Recognition of a charged helical surface by an antibody Fv

A helical surface rich in lysine, glutamate and glutamine poses an awkward chemical problem. Its side chains are well solvated, so a partner that covers them must replace the displaced water with hydrogen bonds and complementary charges while also fitting the nonpolar patches between them. The site in this case lay on a bacterial DUF4160 domain-containing protein, and the binder was an antibody Fv.

Target sequence: MPKYSFLKYGIEIRPNEHNHKGQMAHIHIYIHGEEVGSMFLNGELRDGKLKSKDMKIVRQYVLENADEFQALWNEYQNSAY

Starting design: VH: QVQLQQSGADLVRPGASVKLSCTASGFDLEDYAIHWVKQRPEQGLEWIGRIFTLIGDTKYAPKFQDKATLTADTSSNTAYLQLSSLTSEDTAVYYCGRLSAKTSWGQGTTLTVSS VL: DIVMTQSQKLMSTSVGDRVSITCKASQIIRNGLAWYQQKPGQSPKPLIYLASTRHTGVPDRFTGSGSGTDFTLTINNVQSDDLADYFCLQRYSGPLTFGAGTKLELK

The predicted pose of the binder on its target:
């Protein structure tokens, strides 16, 4: 289960969600270990609520790593979990 | 209109330092990482590094670790590449850019290091 | 560092042809590969990311394929406007690294 850490933030790509075809690729966001929402790989918030500064920091991190995250998302979708 | 406007061509002597600029318009610099790339005809394109502009977090290619310093000033919407201890090997075109899904490149700055 | 090798430095073609430009990674990069087009005196223009996804505004005649280590950019129905340098970029692992480029010219 891929998790990434950056400062106080955690980023997770969940294998279970990849079995629902047609979902847009997204990651789940943790602050101090608690889930606060999820974000599409284009930097748009999918659900949850973040303070403006946290949103900008997470968005930069997601956009910078979007190719790797998309590759993992596609791999899970193709692996038939 | 999204643009990255780079500083003009520069001619400098060996041993000096130079600071190249990259100013964003049409978007807030603090929302994106800025990458820097060096291009020479015979050496091709080389990634120098990137900066997360809001917090100043940087990452460099190993060969540029002691050559380049990336900074950003979000109040002026400008990113900078400082190159130190210049030699003829630093003569190149330097690009800044967003290299994520929303790719945008500056027009390039030609740096010439000559005695 | 991951070395990206474009074995063809120069390719000659005619308008209407199909050409394939290759890029090989020195280690597995999954699909973390992008293709760029560059014309003389201009900055690079994005074509393909994630090995096969076209960037917004890129014509359908540009297609990317491959995964792992072997990647191909295919240009169908070559136009005179397609004459440029083409290079790959791996974004899978830092430091980011570029292929040396393939120049496409008209016969």
């Amino acid at each position: 289960m891929p998790k990434y850490s950056f400062l106080k933030y955690g980023i997770e790509i969940r294998p279970n969600e990849h079995n629902h075809k047609g979902q847009m690729a997204h990651i789940h966001i943790y602050i101090h270990g608690e889930e606060v929402g999820s974000m599409f790989l284009n930097g748009e918030l999918r659900d949850g609520k973040l303070k403006s500064k946290d949103m900008k920091i997470v968005r930069q991190y997601v956009l910078e790593n979007a190719d790797e995250f998309q590759a993992l998302w596609n791999e899970y979708q193709n692996s038939a979990y | 209109q999204v643009q990255l406007q780079q500083s003009g061509a520069d001619l400098v002597r060996p041993g000096a330092s130079v600071k190249l600029s990259c100013t964003a318009s049409g978007f807030d610099l603090e929302d994106y990482a800025i990458h820097w790339v060096k291009q020479r005809p015979e050496q091709g394109l080389e990634w120098i590094g990137r900066i997360f502009t809001l917090i100043g977090d940087t990452k460099y290619a190993p060969k540029f670790q002691d050559k380049a310093t990336l900074t950003a000033d979000t109040s002026s919407n400008t990113a900078y590449l400082q190159l130190s201890s210049l030699t003829s090997e630093d003569t190149a075109v330097y690009y800044c850019g967003r290299l994520s899904a929303k790719t945008s490149w500056g027009q390039g700055t030609t740096l010439t290091v000559s005695s | 560092d991951i070395v990206m090798t474009q074995s063809q430095k120069l390719m000659s073609t005619s308008v209407g042809d199909r050409v394939s430009i290759t890029c090989k990674a020195s280690q597995i990069i999954r699909n973390g590969l992008a293709w760029y087009q560059q014309k003389p005196g201009q900055s690079p223009k994005p074509l393909i990311y994630l090995a096969s996804t076209r960037h917004t505004g890129v014509p359908d005649r540009f297609t990317g394929s491959g995964s792992g280590t072997d990647f191909t950019l295919t240009i169908n129905n070559v136009q005179s406007d397609d004459l440029a340098d083409y290079f790959c970029l791996q974004r899978y692992s830092g430091p980011l690294t570029f292929g040396a480029g393939t120049k496409l010219e008209l016969k």

Every statement about binding rests on computed structures and computed outcomes, with no measurement behind it. The prefixes H: and L: mark the antibody's heavy and light chains, each numbered sequentially, and residues without a prefix belong to the target.

In the starting model, heavy-chain loops CDR-H1 and CDR-H2 covered the stretch from Lys56 to Glu64 and reached nearby Phe6. The light chain continued along the surface from Asp67 to Glu75. Each mutant was built from, and compared with, the best design so far, initially this one.

The first mutant combined L:L50H with L:R91M, and its predicted binding was much weaker. L:Leu50 in CDR-L2 had rested against Asp67 and Gln70, while L:Arg91 in CDR-L3 had formed a salt bridge with Asp67. Methionine cannot pair with a carboxylate, which may have left Asp67 poorly compensated. No reliable binding geometry emerged, however, and neither mutation could be blamed alone.

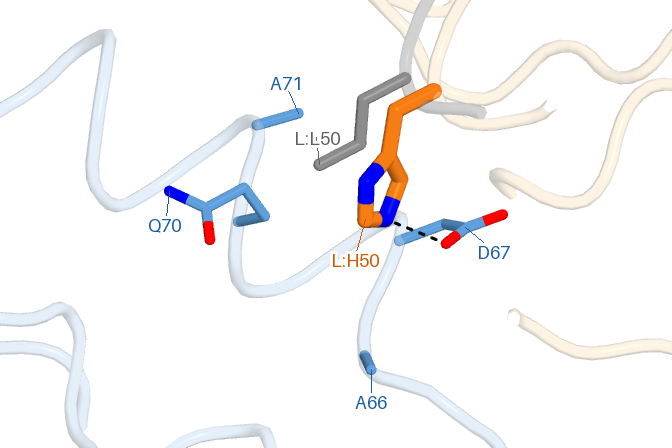
L:L50H beside Ala66, Asp67, Gln70 and Ala71, with the old side chain gray, the new one orange and target residues blue. Each close-up shows one of several predicted models, with close polar atoms joined by dashes; the discussion ignores those that don't recur across predictions.

The single mutation H:T53K was disfavored by the calculation. H:Thr53 in CDR-H2 had made a hydrogen bond to Gln60. The mutant could not be placed on the target with confidence, but a long, charged lysine was plausibly a poor substitute for a compact hydroxyl-bearing side chain.

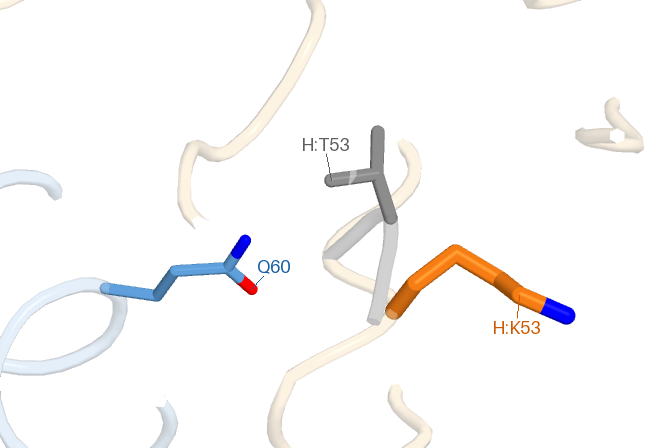
H:T53K near Gln60, with the mutant overlaid on the earlier design's pose.

Pairing H:T53S with L:R91N gave a mutant that was inferior by the score, and its position on the target was uncertain. Serine retained the hydroxyl that could meet Gln60 but lacked threonine's methyl group. Asparagine had neither the reach nor the charge that arginine had offered Asp67. Either loss could have mattered.

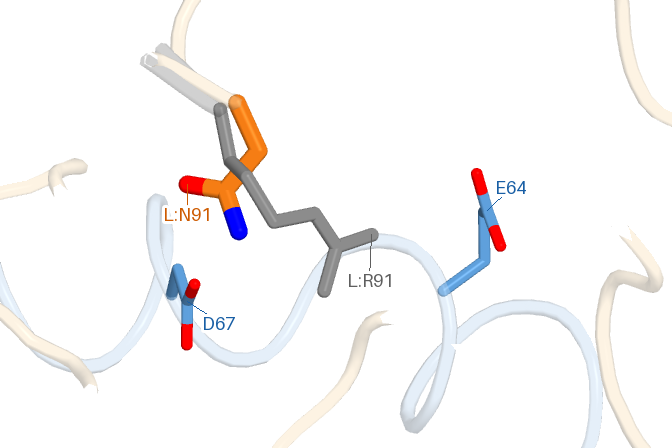
L:R91N near Glu64 and Asp67, superimposed on the earlier pose.

With H:Y32L, H:H35Y and H:D57G, the modelled interaction became weaker. H:Tyr32 had bonded to Gln60 through a backbone group, H:His35 had hydrogen-bonded to Glu64, and H:Asp57 had lain against Phe6. A larger tyrosine might have crowded Glu64, and glycine left no side chain for Phe6. Without a dependable model of the complex, these remained conjectures.

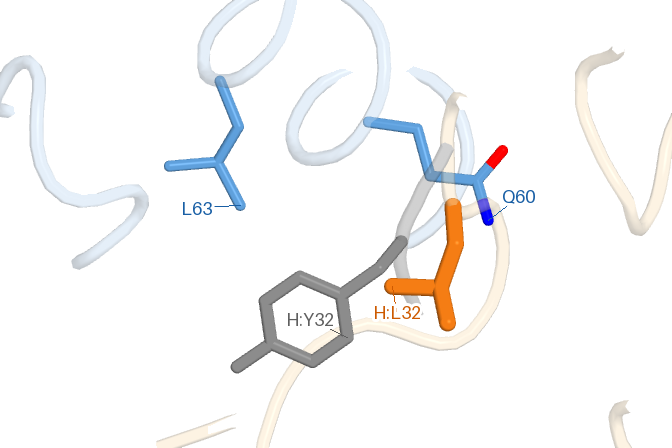
H:Y32L with Gln60 and Leu63, the mutant set onto the earlier pose.

The mutant H:E30Y came out far behind in the prediction. H:Glu30 in CDR-H1 had supplied a salt bridge to Lys56 and a backbone hydrogen bond to Gln60. Tyrosine replaced the charge with a bulky ring, and the resulting complex was poorly defined. Since nothing else had changed, the likely inference was that this position needed an acid facing Lys56.

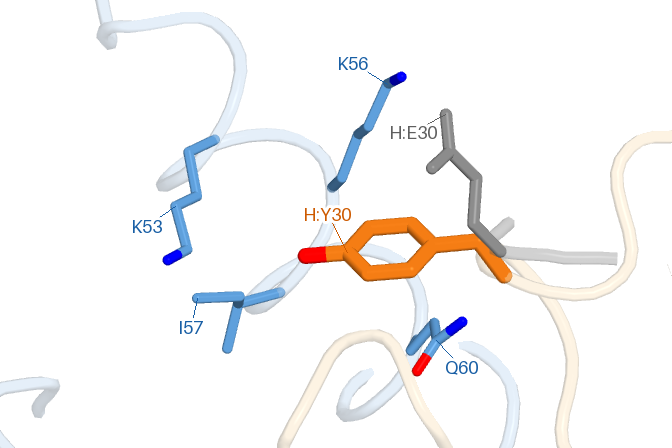
H:E30Y among Lys53, Lys56, Ile57 and Gln60, overlaid on the earlier pose.

Predicted binding was weaker for H:D31N together with L:L50N. H:Asp31 had only grazed Gln60 and Leu63, whereas L:Leu50 had packed against Asp67 and Gln70. The mutations removed a negative charge from one chain and a nonpolar surface from the other. No trustworthy arrangement was found, and their effects could not be separated.

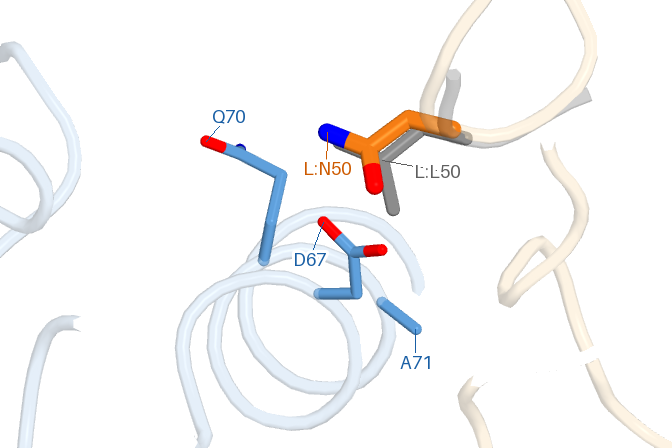
L:L50N near Asp67, Gln70 and Ala71, placed on the earlier pose.

The mutant H:L54V was favored by the calculation and became the best design so far. Leucine at this CDR-H2 position had packed only against Lys56. Valine met Lys56, Ile57 and Gln60 and added a backbone hydrogen bond to Gln60. Nearby, H:Leu29 gained a backbone hydrogen bond to Gln60, H:Asp31 formed a salt bridge with Arg59, and H:Ile55 reached Leu7. The shorter, still nonpolar side chain apparently allowed both loops to settle closer to the helix.

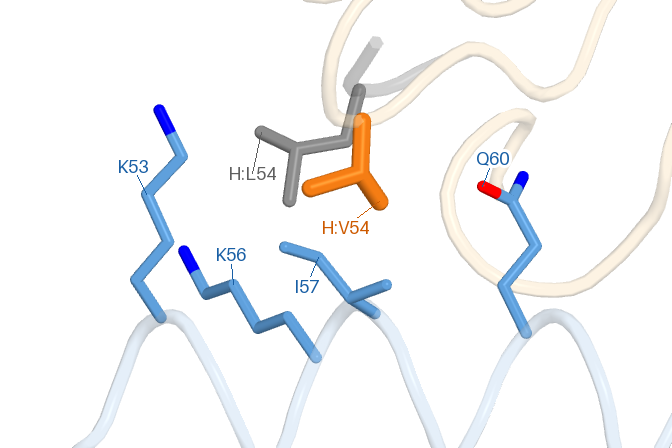
H:L54V with Lys53, Lys56, Ile57 and Gln60.

On that background, H:F52L with L:Y92L proved superior by the score, and both were carried forward. H:Phe52 had touched Phe6, Gln60, Tyr61 and Glu64, of which leucine kept Gln60 and Glu64. In CDR-L3, L:Tyr92 had lacked a steady partner, whereas leucine packed against Glu68, whose methylene groups offer some nonpolar surface. H:Leu29 lost its bond to Gln60, and H:Asp31 parted from Arg59 and Leu63. The new light-chain packing may have outweighed these losses, but neither mutation was tested alone.

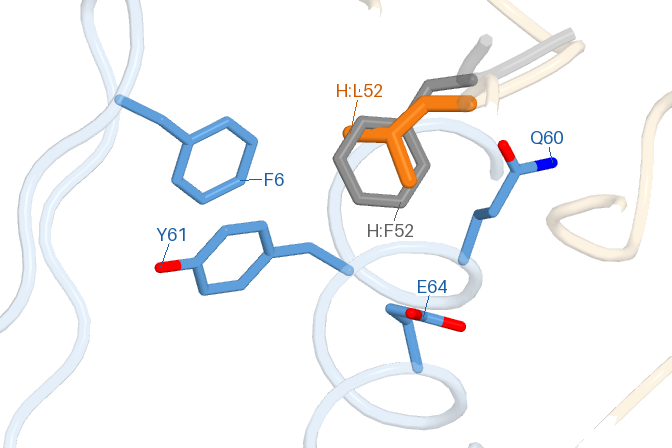
H:F52L with Phe6, Gln60, Tyr61 and Glu64.

For H:L29N, the modelled interaction became much weaker. H:Leu29 had scarcely brushed Gln60, and asparagine made no lasting contact. H:Val54 lost its packing on Lys56, although H:Asp31 regained Arg59 and H:Tyr32 formed a backbone hydrogen bond to Gln60. These exchanges did not account for so large a penalty. Position 29 often points into the heavy domain, so a polar residue may have undermined the support for CDR-H1.

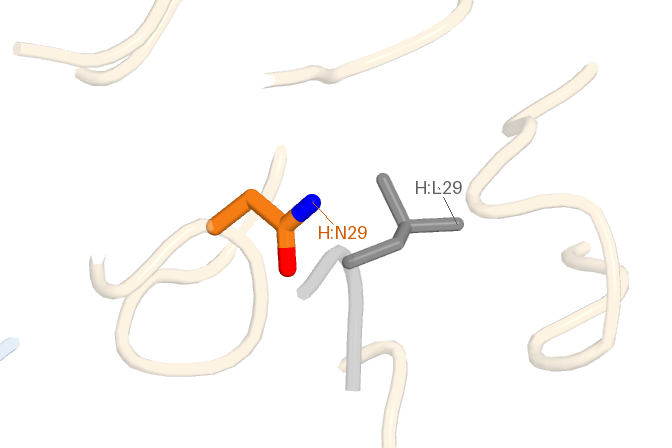
H:L29N, with the old binder overlaid on the new pose and no target residue near enough to draw.

The combination of H:E30D, H:T103P and L:G32V came out ahead in the prediction and became the best design so far. H:Asp30 preserved the salt bridge to Lys56 and the backbone bond to Gln60, and it also packed against Lys56. Neighboring H:Asp31 now paired with that lysine too. In CDR-L1, valine covered Asp67 where glycine had made no steady contact, and L:Arg30 gained packing on Leu72. Position 103 in CDR-H3 stayed clear of the target as either residue. A snugger fit in both chains was a reasonable explanation, though no single mutation could take the credit.

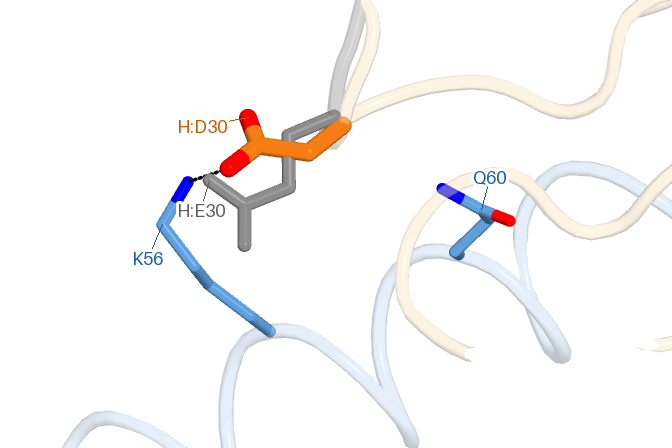
H:E30D beside Lys56 and Gln60.

A mutant bearing H:Y32K, H:L52G and L:R30W was strongly disfavored by the calculation. H:Tyr32 had by then been resting on Leu63, and H:Leu52 on Gln60 and Glu64. L:Arg30 had lain across Ala71 and Leu72 while forming a salt bridge with Glu75. The mutations put a charge beside a leucine, removed a packing side chain and abolished an ion pair. Any could have been costly, and the model was too uncertain to distinguish them.

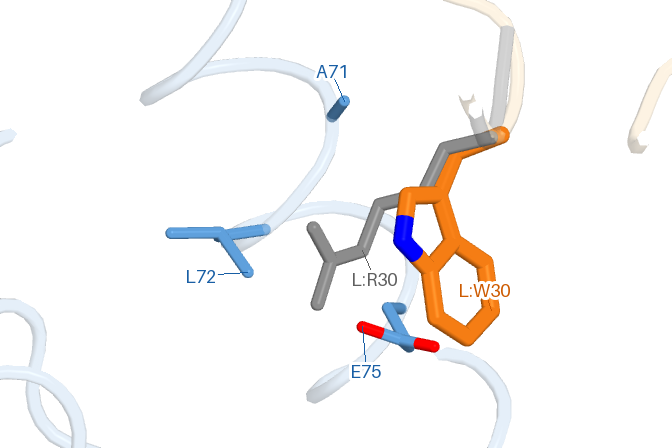
L:R30W near Ala71, Leu72 and Glu75, superimposed on the earlier pose.

Predicted binding was essentially unchanged by H:I55V, H:D57H and L:I29V, which were not retained. H:Val55 kept isoleucine's contact with Ile57 and added Leu7. H:His57 packed against Phe6, where aspartate no longer had a steady partner, and light-chain position 29 remained out of contact. Extra packing at this edge of the site thus brought no net benefit in this combination.

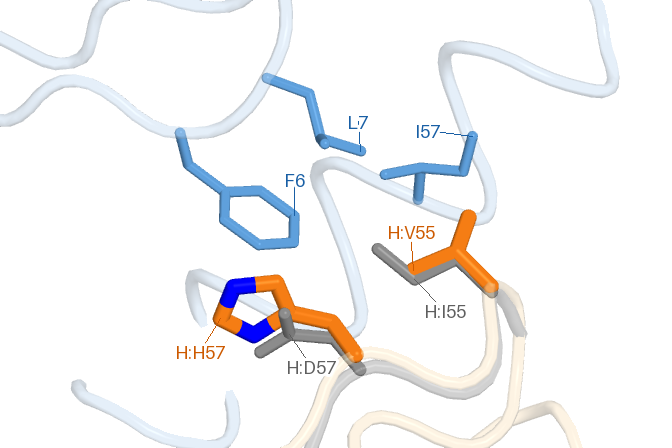
H:I55V and H:D57H with Phe6, Leu7 and Ile57.

The pair H:L29I and H:A101G came out about level in the prediction and was set aside. Where leucine had only skimmed Gln60, H:Ile29 made a backbone hydrogen bond to it, but H:Asp31 lost its salt bridge with Lys56. Neither alanine nor glycine at position 101 in CDR-H3 engaged the target.

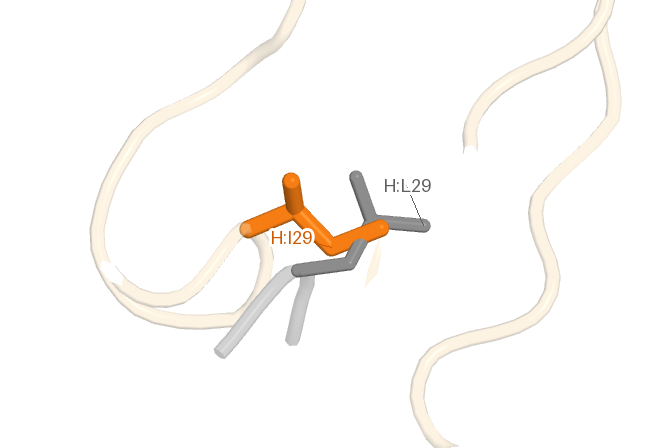
H:L29I, with no target residue close enough to be shown.

The mutation L:N31R left the modelled interaction much as it was and was not adopted. Asparagine had made marginal contact with Ala71, and arginine found no stable partner despite the acidic surface nearby. L:Leu50 picked up Ala71 while L:Arg30 lost Leu72. An added positive charge seemed to offer little without a carboxylate to pair with.

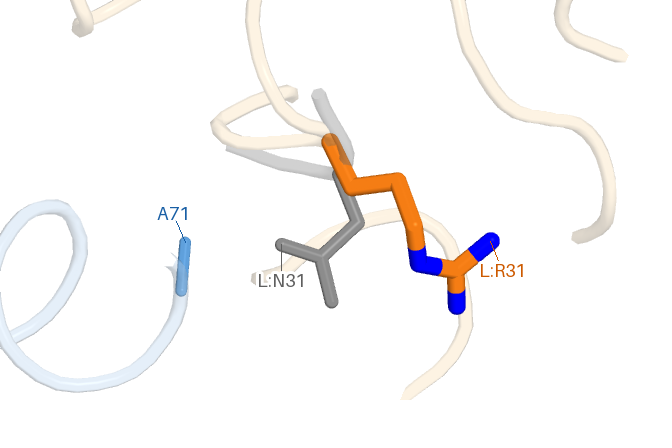
L:N31R beside Ala71.

Combining H:L29I with L:T53E gave weaker predicted binding. H:Ile29 again bonded to Gln60 through the backbone, but H:Asp30 lost its own bond to Gln60 and H:Asp31 lost Lys56. Position 53 in CDR-L2 made no steady contact before or after. Glutamate there might have been repelled by the target's acidic patch, although the disturbance in CDR-H1 could also have explained the result.

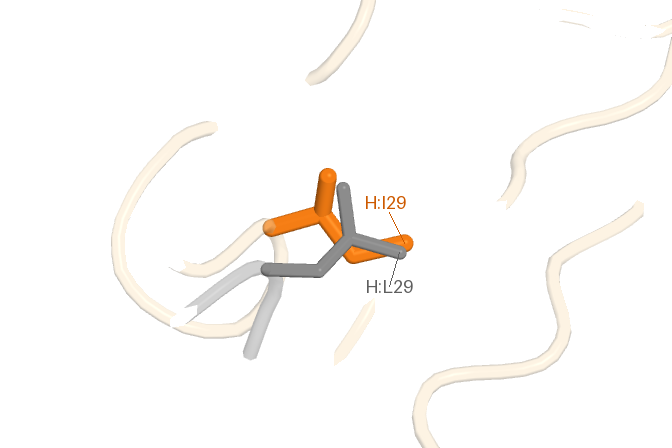
H:L29I in the mutant that also carried L:T53E, with no target residue within drawing range.

The mutant containing H:L29I and H:V54S was far inferior by the score. Serine kept the backbone bond to Gln60 and added a further hydrogen bond to it, but gave up valine's packing against Lys56, Ile57 and Gln60. H:Ile29 and H:Tyr32 made backbone bonds to Gln60 while H:Asp30 lost its own, and H:Asp28 paired with Lys56. The new polar contacts apparently could not replace the nonpolar fit at position 54, though H:L29I may have shared the blame.

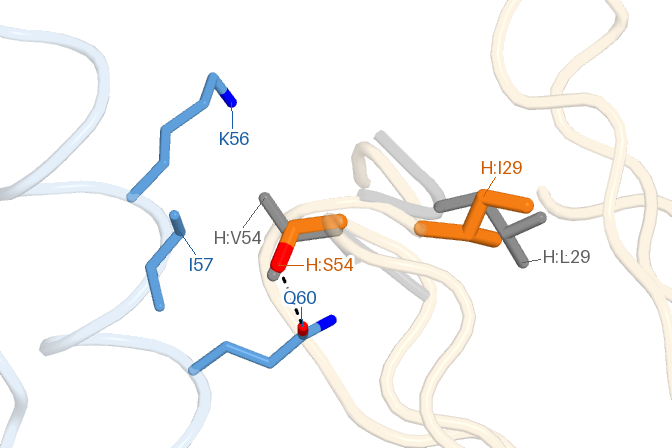
H:V54S and H:L29I with Lys56, Ile57 and Gln60.

By itself, H:L29I came out behind in the prediction. Isoleucine once more exchanged leucine's glancing contact with Gln60 for a backbone hydrogen bond, and the salt bridge from H:Asp31 to Lys56 disappeared. Branching closer to the backbone may have shifted the loop at the expense of that ion pair. This mutation could therefore have explained the decline seen with L:T53E, while the much larger decline with H:V54S pointed to the serine. The contacts did not explain why the pairing with H:A101G had been neutral.

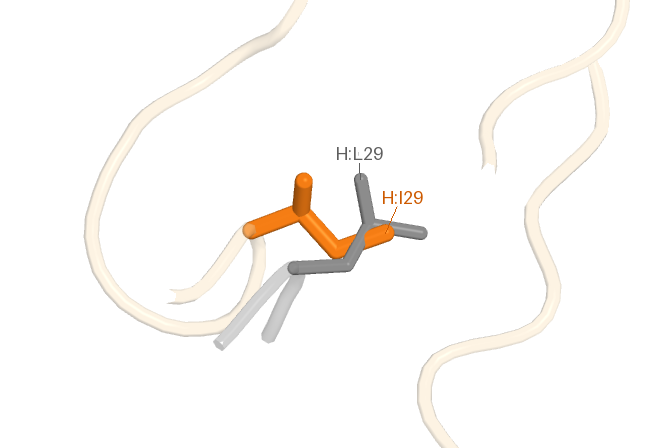
H:L29I as a single mutation, with no target residue near enough to appear.

The best design overall carried H:E30D, H:F52L, H:L54V, H:T103P, L:G32V and L:Y92L. Its predicted binding was far stronger than that of the starting design, and its interface was modelled with confidence.

Final design: VH: QVQLQQSGADLVRPGASVKLSCTASGFDLDDYAIHWVKQRPEQGLEWIGRILTVIGDTKYAPKFQDKATLTADTSSNTAYLQLSSLTSEDTAVYYCGRLSAKPSWGQGTTLTVSS VL: DIVMTQSQKLMSTSVGDRVSITCKASQIIRNVLAWYQQKPGQSPKPLIYLASTRHTGVPDRFTGSGSGTDFTLTINNVQSDDLADYFCLQRLSGPLTFGAGTKLELK

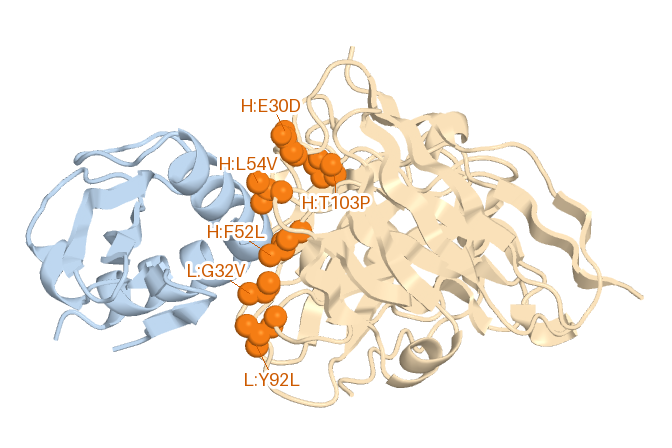
The whole final complex, with the target pale blue, the binder pale orange and side chains that differ from the start shown as orange spheres.

The predictions favored a binder whose charges mirrored the target's. H:Asp30 and H:Asp31 faced Lys56, while L:Arg91 paired with Asp67 and L:Arg30 with Glu75. Between these ends, Gln60 hydrogen-bonded to H:Thr53 and through backbone groups to H:Asp30 and H:Val54. Glu64 was held by H:His35 and, at its backbone, by L:Arg91, and H:Ser100 bonded to the backbone of Leu63.

Around those polar contacts, the predictions favored modest aliphatic side chains. The clearest case was H:Val54 against Lys56, Ile57 and Gln60. H:Leu52 on Gln60 and Glu64, L:Val32 on Asp67 and L:Leu92 on Glu68 had support only as parts of combinations. H:Tyr32 on Leu63, H:Ile55 on Ile57 and L:Leu50 on Asp67 and Gln70 extended the packing, and H:Leu29 was best left as leucine despite its slight contact.

The calculation disfavored tyrosine in place of the acid at heavy-chain position 30, lysine at 53 and asparagine at 29. It also disfavored combinations that removed either salt-bridging arginine, replaced L:Leu50 with a polar residue, or traded the nonpolar fit of H:Val54 for additional hydrogen bonding.